The target was the Imm50 family immunity protein from Clostridium tertium.

Target sequence: MKEIKGYKEIEQLFGYFPTFHDDIIEKIEICNDKLFMIIRMETKPKTISSVVRIEFTLENVFEIRLEGNGYLTESIIFEIEIKTYDFYTQIIVDSTTGLSGNIKAEKVKIKVLY

Starting binder sequence: SLQKPGESPELYQLRLALHDAIKRSIAMLASGDTTQKDALLAIVNGVLDEAAKSDDPVVKRLARVLRRLKVQVEQQ

Backbone model:
């Protein structure tokens, strides 16, 4: 199973790994085979008073299937699922409105942006 | 389960109903199939009526999106 760098840090901060339900996709940036996704967290621990953002960095991306539904200026997430396989990771984005789809990459990193 | 810690079942059900109504409205607009338009608007209006009673900020955001979609559904 491929380890996702930063997963444990997110888990420690939140007390669980979030589903991203009700959170907002602020930005998706694609540059060659790299993809960056910035999520503004609307659901966060009460101990955090500042805005919290999560950055996904996907490297060696080999599949992008994204579609826009509804209003793209407010991509409200229903759920993000991360599936880890032996040689790649799949990110499944289910948005209530905005961008939804599947992204496959050989390497996935996540980190908190304060 | 997408229910948040300490969230009442009523608030949880309302949030899910808002998500569902938004998805259904988007699907109708994308397909152009208006055969269920009146049924959809009945669902949308009922959910918005319940949302108007809530002070929850996520409910308010979802309701704002749904109200905007309702205008477009009505024009189909």
């Amino acid at each position: 199973m491929k380890e996702i760098k930063g997963y444990k840090e997110i888990e420690q901060l939140f007390g669980y790994f979030p589903t991203f339900h009700d959170d907002i996709i602020e930005k998706i940036e694609i540059c060659n085979d790299k993809l960056f996704m910035i999520i503004r967290m609307e659901t966060k621990p009460k101990t955090i008073s500042s805005v919290v953002r999560i950055e996904f960095t996907l490297e060696n991306v080999f599949e992008i299937r994204l579609e826009g539904n509804g209003y793209l200026t407010e991509s409200i997430i229903f759920e993000i699922e991360i599936k880890t396989y032996d040689f790649y990771t799949q990110i499944i984005v289910d948005s209530t409105t905005g961008l939804s789809g599947n992204i496959k990459a050989e390497k996935v990193k996540i980190k908190v942006l304060y | 389960s997408l229910q948040k810690p300490g969230e009442s079942p009523e608030l949880y059900q309302l949030r899910l109903a808002l998500h569902d109504a938004i998805k259904r409205s988007i699907a109708m607009l994308a397909s152009g199939d208006t055969t269920q338009k009146d049924a959809l608007l009945a669902i949308v209006n009922g959910v918005l009526d319940e949302a108007a009673k809530s002070d929850d900020p996520v409910v308010k955001r979802l309701a704002r999106v749904l109200r905007r979609l309702k205008v477009q559904v009505e024009q189909q």

All structures and binding changes described here were computed predictions, not measurements.

## Design 1: K23R and A30K

Two swaps were made in the binder's first helix. Lys23 had packed against the target's Phe78 and Thr96 and formed a salt bridge with Asp94, while Ala30 had no stable contact. With both swaps, the binder was predicted to bind better, and this design became the parent. Arg23 kept the same partners, and Lys30 added a salt bridge to target Glu67 and packing on Asn69, although binder Gln72 lost a hydrogen bond to target Tyr71. The added charge pair was a plausible source of the gain, but neither swap was tested alone.

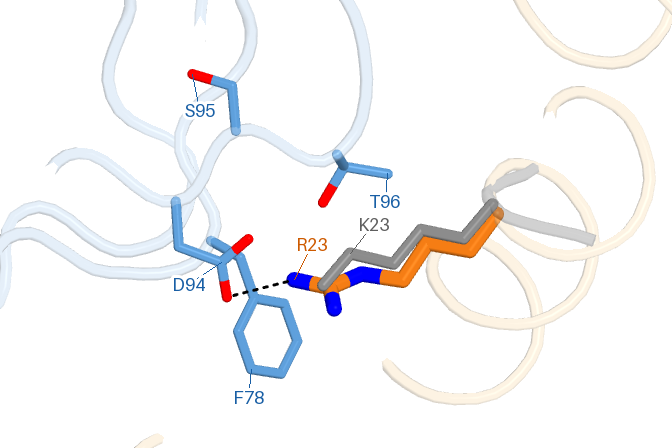
K23R is shown with target Phe78, Asp94, Ser95 and Thr96, with the old side chain in gray, the new one in orange and target residues in blue. Dashes in these pictures mark polar contacts in a single prediction; a bond that most other predictions lack is treated as absent in the text.

## Design 2: P9E

Pro9, in the binder's first helix, made no lasting contact with the target. The P9E variant's predicted binding was on par with the parent's, and the swap was not kept. Glu9 also found no partner, which probably explained why the added charge mattered little.

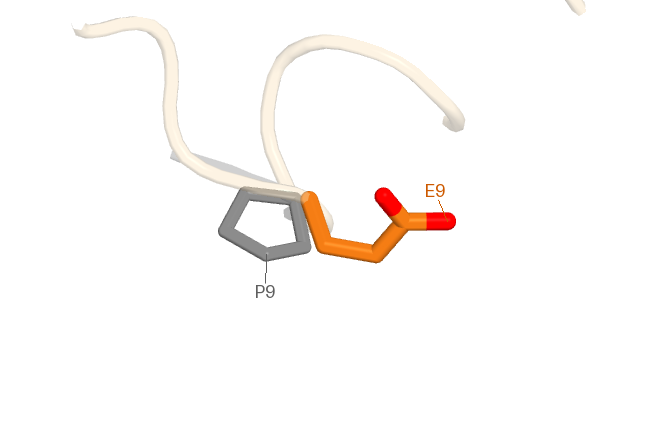
P9E is shown, with no target residue near enough to be drawn.

## Design 3: I22V

Ile22, in the binder's first helix, rested against the target's Thr96. Shortening it to valine did not appreciably change modelled binding, so the parent stood. Val22 still reached Thr96, suggesting that a smaller branched, nonpolar side chain was sufficient there.

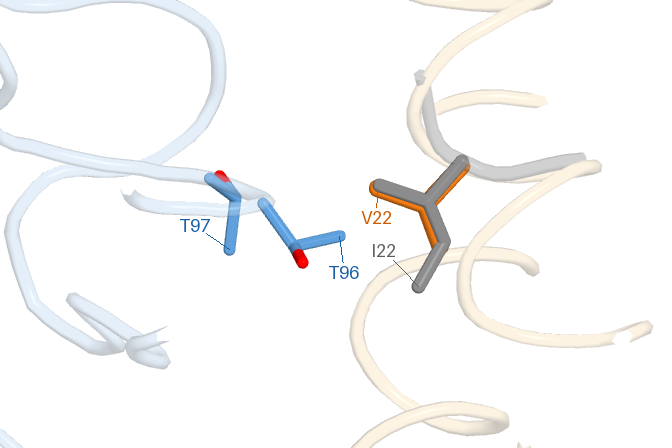
I22V is shown beside target Thr96 and Thr97.

## Design 4: L2M and V58I

Leu2, in the binder's N-terminal loop, lay against the target's His21 and Phe78, and Val58, in the third helix, against Asp22. Together, L2M and V58I left the predicted complex about as stable as before, and neither was retained. Met2 kept His21 and exchanged Phe78 for Glu79, while Ile58 stayed on Asp22. Both swaps preserved nonpolar character, which likely made the pair tolerable.

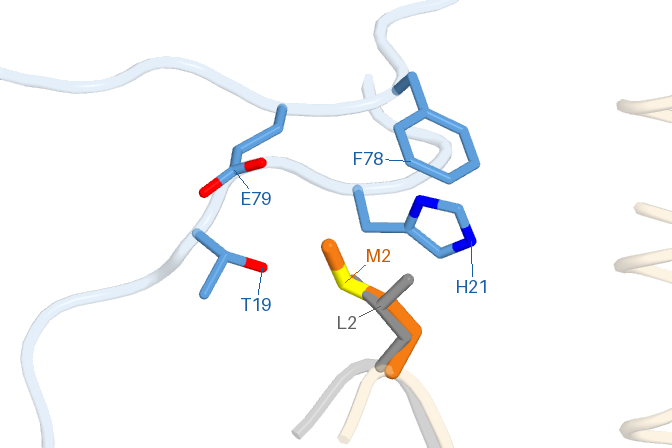
L2M is shown with target Thr19, His21, Phe78 and Glu79.

## Design 5: H19Q and Q72F

His19, in the binder's first helix, packed against the target's His21, Phe78 and Thr96 and hydrogen-bonded to Asp22 and Thr96. Gln72, in the third helix, only grazed target Tyr71. Introducing H19Q and Q72F produced a large predicted loss of binding, and the design was dropped. Gln19 hydrogen-bonded to His21 and Asp22 and still lay against Phe78 and Thr96, but lost the packing on His21 and the bond to Thr96. Phe72 settled against Tyr71. The histidine ring may have fitted its crowded site better than a flexible amide, though the two swaps were not separated.

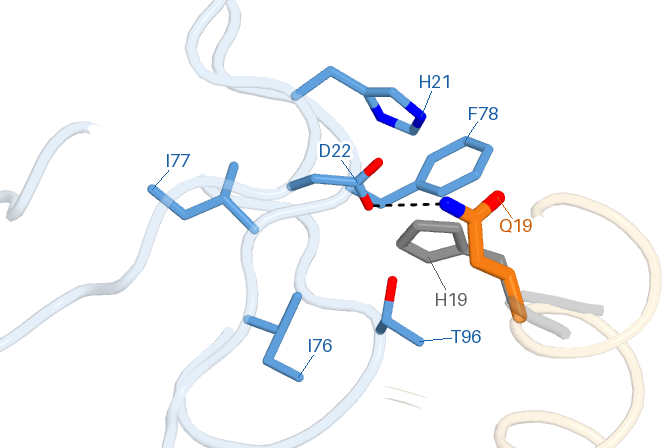
H19Q is shown among target His21, Asp22, Phe78 and Thr96.

## Design 6: V65N

Val65, in the binder's third helix, packed against the target's Thr97. The V65N variant was computed to bind about as well as the parent, which was retained. Asn65 only brushed target Glu74, Ile76 and Thr97, while binder Gln72 regained its hydrogen bond to Tyr71 and binder Arg61 reached Ile24. Either the valine contact contributed little or these small gains offset its loss.

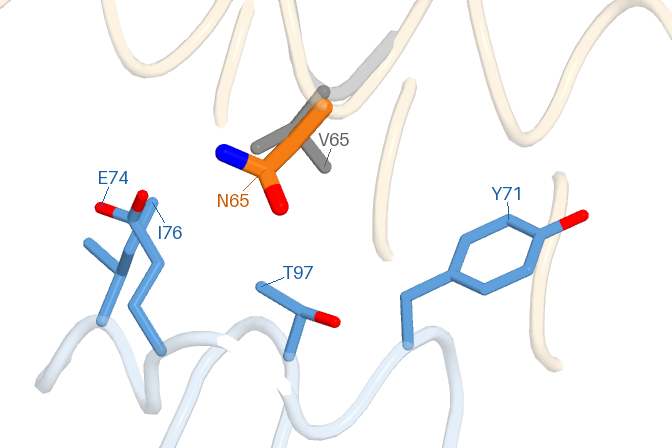
V65N is shown with target Tyr71, Glu74, Ile76 and Thr97.

## Design 7: R61Y

Arg61, in the binder's third helix, formed salt bridges with the target's Glu42 and Glu74, packed on Glu74 and Ile76, and lay near the like-charged Arg40. Replacing it with tyrosine hurt predicted binding, and the swap was discarded. Tyr61 packed against Ile24, Glu74 and Ile76 and hydrogen-bonded to Glu74, but a neutral ring could not supply either salt bridge. Pairing with the two glutamates apparently outweighed any repulsion from Arg40.

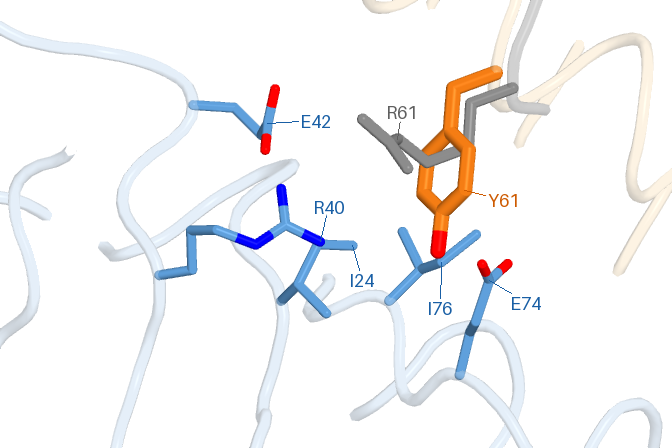
R61Y is shown with target Ile24, Arg40, Glu42, Glu74 and Ile76.

## Design 8: R68L and L69K

Arg68 and Leu69, in the binder's third helix, both leaned on the target's Tyr71, and Arg68 also made a backbone hydrogen bond with it. The combined swaps destabilized the modelled complex and were not carried forward. Leu68 still packed on Tyr71 but lacked the hydrogen bond, and Lys69 contacted target Gly70 instead. Binder Val65 shifted from Thr97 to Tyr71. A poorer fit around the tyrosine was a likely cause, although it could not be assigned to either swap.

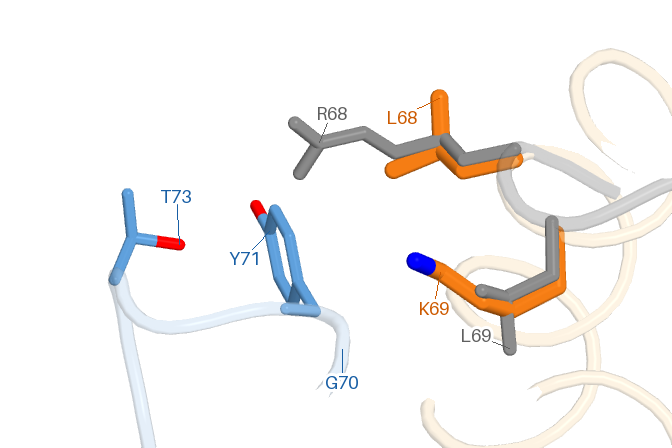
R68L and L69K are shown near target Gly70, Tyr71 and Thr73.

## Design 9: L2G

The binder's Leu2, which covered the target's His21 and Phe78, was changed to glycine. The predicted result was a loss of binding, so leucine stayed. Gly2 made only glancing contact with His21 and none with Phe78. With no side chain, it presumably could not hold the N-terminal loop against these rings.

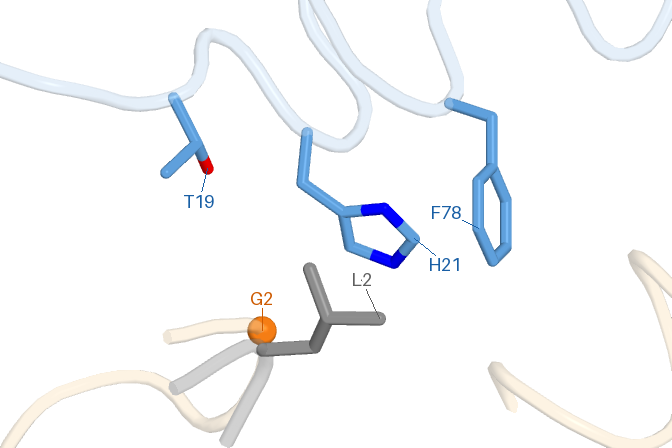
L2G is shown with target Thr19, His21 and Phe78.

## Design 10: I26T

Ile26, in the binder's first helix, packed against the target's Asn69, Gly70 and Thr97. The I26T variant had weaker predicted binding than the parent and was set aside. Thr26 kept the first two contacts and hydrogen-bonded to Thr97 instead of packing on it. Several contacts of the third helix also shifted, and binder Arg68 lost its backbone hydrogen bond to target Tyr71. The new polar bond seemingly did not make up for the reduced nonpolar bulk.

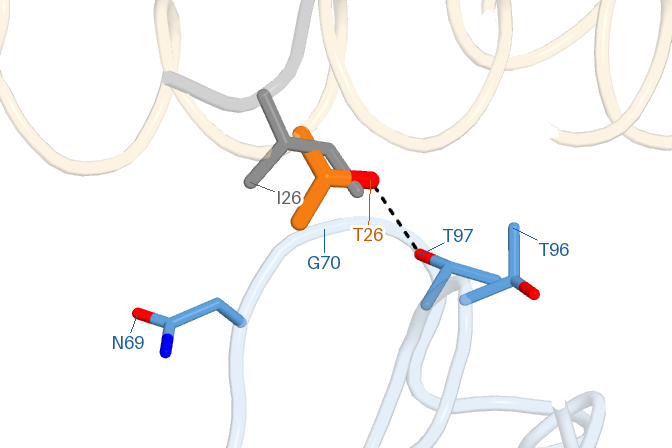
I26T is shown with target Asn69, Gly70, Thr96 and Thr97.

## Design 11: L2P

Proline was placed at binder position 2, where leucine had contacted the target's His21 and Phe78. This swap reduced modelled binding and was not adopted. Pro2 held no consistent contact with the target. Although nonpolar, its short ring, tied back to the backbone, probably lacked the reach of leucine or methionine.

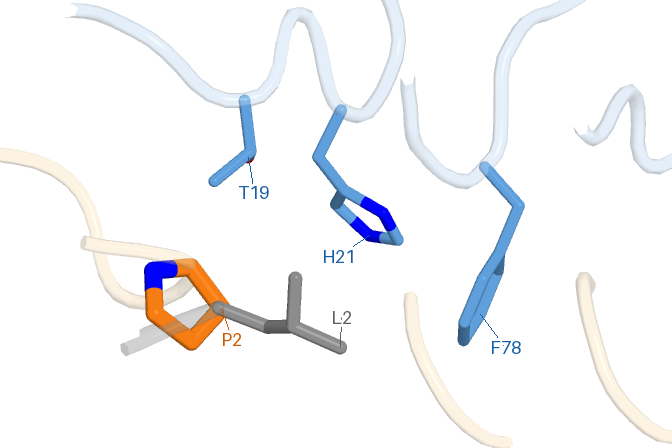
L2P is shown with target Thr19, His21 and Phe78.

## Design 12: I22K

The binder's Ile22, which rested on the target's Thr96, was changed to lysine. The swap strongly destabilized the predicted complex and was rejected. Lys22 packed on and hydrogen-bonded to both Thr96 and Thr97, while binder Ile26 lost contact with target Gly70. The added contacts alone did not account for the outcome. Because valine had been tolerated, the likely cost was lodging a long, charged side chain in a compact site with no acidic partner.

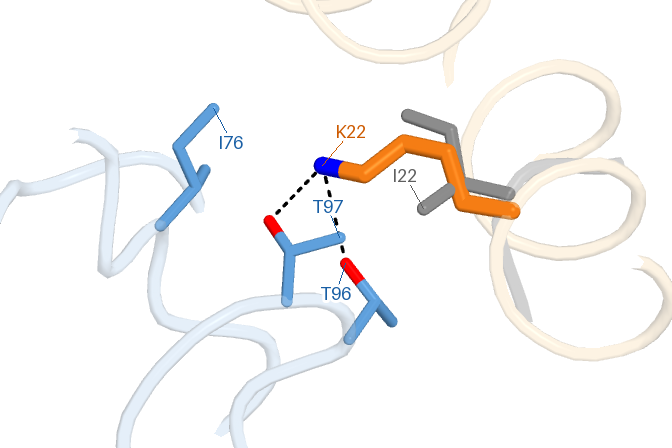
I22K is shown with target Ile76, Thr96 and Thr97.

## Design 13: L2D

Aspartate replaced the binder's Leu2, the loop residue lying on the target's His21 and Phe78. The change led to a computed loss of binding, and the parent was kept. Asp2 made no persistent contact, and binder Ser1 moved against His21 without making up the deficit. Together with glycine and proline, this suggested that the site favored a sizeable nonpolar side chain.

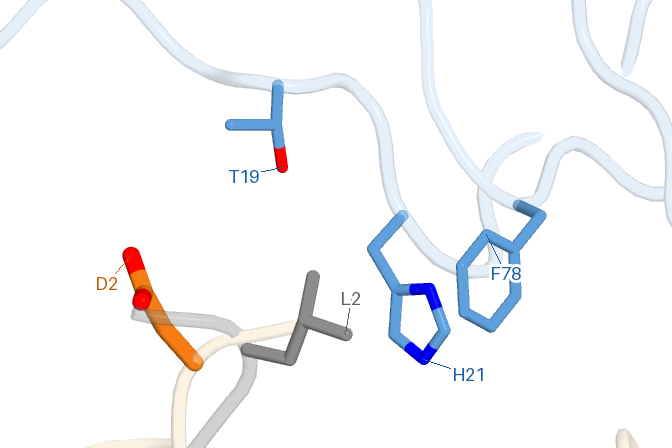
L2D is shown with target Thr19, His21 and Phe78.

## Design 14: R15F

Arg15, in the binder's first helix, hydrogen-bonded to the target's His21 and formed a salt bridge with Asp22. The R15F variant was predicted to bind far more weakly than the parent and was not kept. Phe15 merely packed on Asp22, and the salt bridge between binder Lys30 and target Glu67 disappeared. In the binder's N-terminal loop, Leu2 gained target Thr19 and Glu79, and Pro5 gained Tyr16. A ring with no polar groups probably left His21 and Asp22 short of hydrogen-bonding partners.

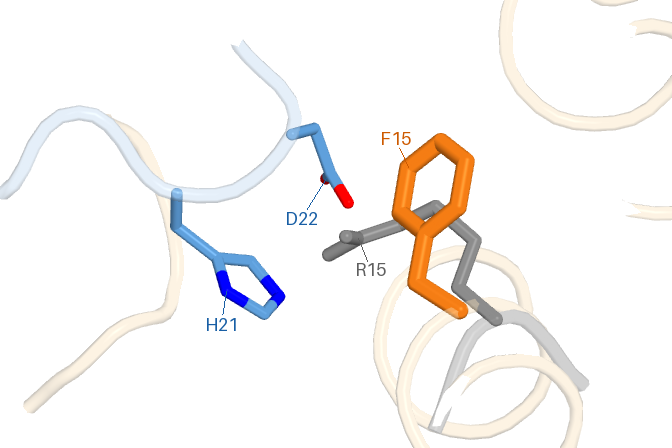
R15F is shown beside target His21 and Asp22.

## Design 15: R15N

Asparagine replaced the same binder residue, Arg15, the polar partner of the target's His21 and Asp22. This swap greatly helped predicted binding, and the design became the parent. Asn15 hydrogen-bonded to both residues, so a salt bridge was evidently not required. Binder Leu2 again gained Thr19 and Glu79, and Pro5 gained Tyr16. Since phenylalanine had brought the same loop contacts, they could not explain the gain by themselves. More likely, the short amide made room for the loop while still satisfying both polar partners.

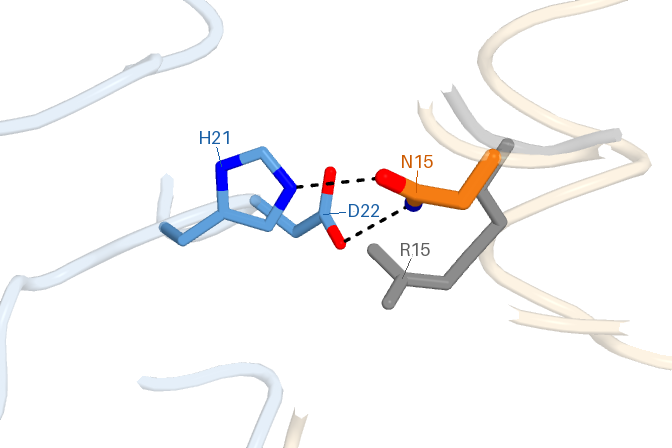
R15N is shown beside target His21 and Asp22.

## Design 16: R23E and R61Y

In the new parent, binder Arg23 packed on the target's Phe78 and paired with Asp94, while binder Arg61 paired with Glu42 and Glu74 and packed on Ile76. R23E and R61Y together severely destabilized the predicted complex and were discarded. No reliable binding arrangement emerged, so new contacts could not be described. The swaps removed the positive partners of all three acidic residues, and Glu23 might also have repelled Asp94. R61Y alone had been less damaging in the earlier parent, hinting that R23E added to the loss, but R23E was not tested alone.

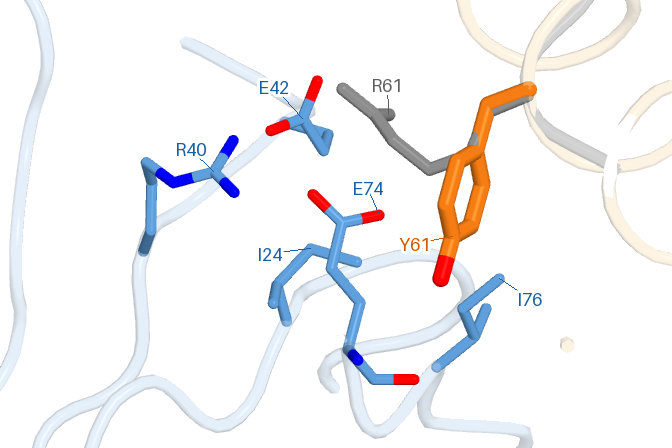
R61Y is shown with target Ile24, Arg40, Glu42, Glu74 and Ile76, with the variant superimposed on the earlier design's pose.

## Design 17: K30R

In this parent, the binder's Lys30 hydrogen-bonded to the target's Asn69. Changing it to arginine brought no appreciable change in predicted binding, and lysine was retained. Arg30 kept the hydrogen bond, packed on Asn69 and formed a salt bridge with Glu67. Why these extra contacts brought no benefit was unclear.

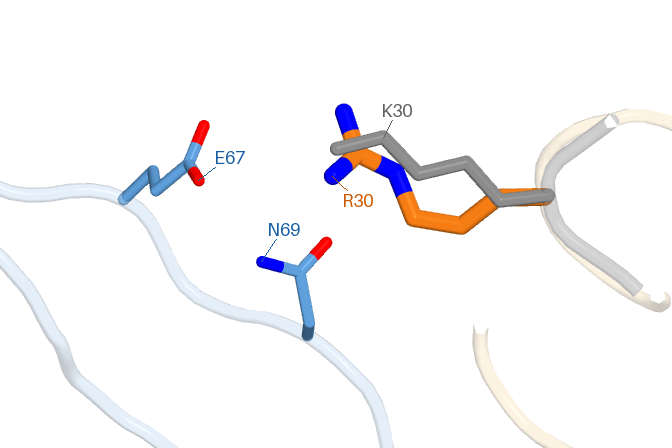
K30R is shown with target Glu67 and Asn69.

## Final design and target preferences

Design 15 was the best overall. It carried R15N, K23R and A30K, had a confidently modelled interface, and was predicted to bind far better than the starting binder.

Final binder sequence: SLQKPGESPELYQLNLALHDAIRRSIAMLKSGDTTQKDALLAIVNGVLDEAAKSDDPVVKRLARVLRRLKVQVEQQ

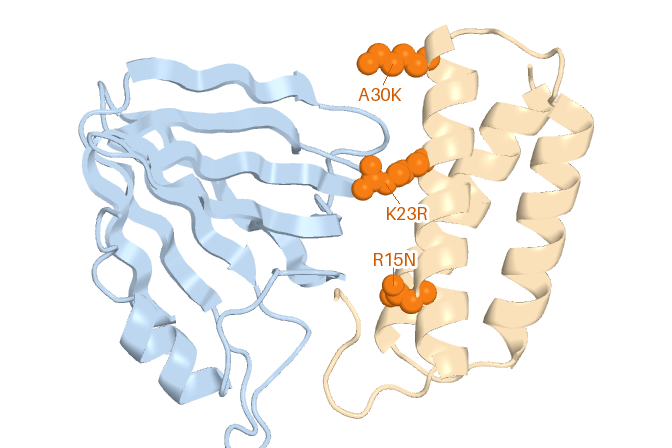
The final complex is shown with the target in pale blue, the binder in pale orange and the side chains that differ from the start as orange spheres.

Around the target's His21, Asp22 and Phe78, the predictions favored a short hydrogen-bonding side chain at binder position 15, with asparagine far ahead of arginine and phenylalanine far behind. Position 2 suited a sizeable nonpolar residue such as leucine or methionine, but not glycine, proline or aspartate. Histidine appeared worth keeping at 19, although its replacement was tested only in a pair.

Against the target's Thr96 and Thr97, the predictions favored branched nonpolar binder residues: isoleucine or valine rather than lysine at 22, and isoleucine rather than threonine at 26. They also favored positive charge facing the target's acidic residues, with arginine at 61 for Glu42 and Glu74 and, less directly shown, a basic residue at 23 for Asp94. Lysine and arginine served equally at 30. Binder Arg68 and Leu69 were preferred as a pair against target Tyr71, whereas positions 9 and 65 tolerated the swaps tried. Overall, the predictions weighed against putting polar or charged groups into the nonpolar sites at 2, 22 and 26, or aromatic rings into the polar sites at 15 and 61, even when such swaps created new contacts.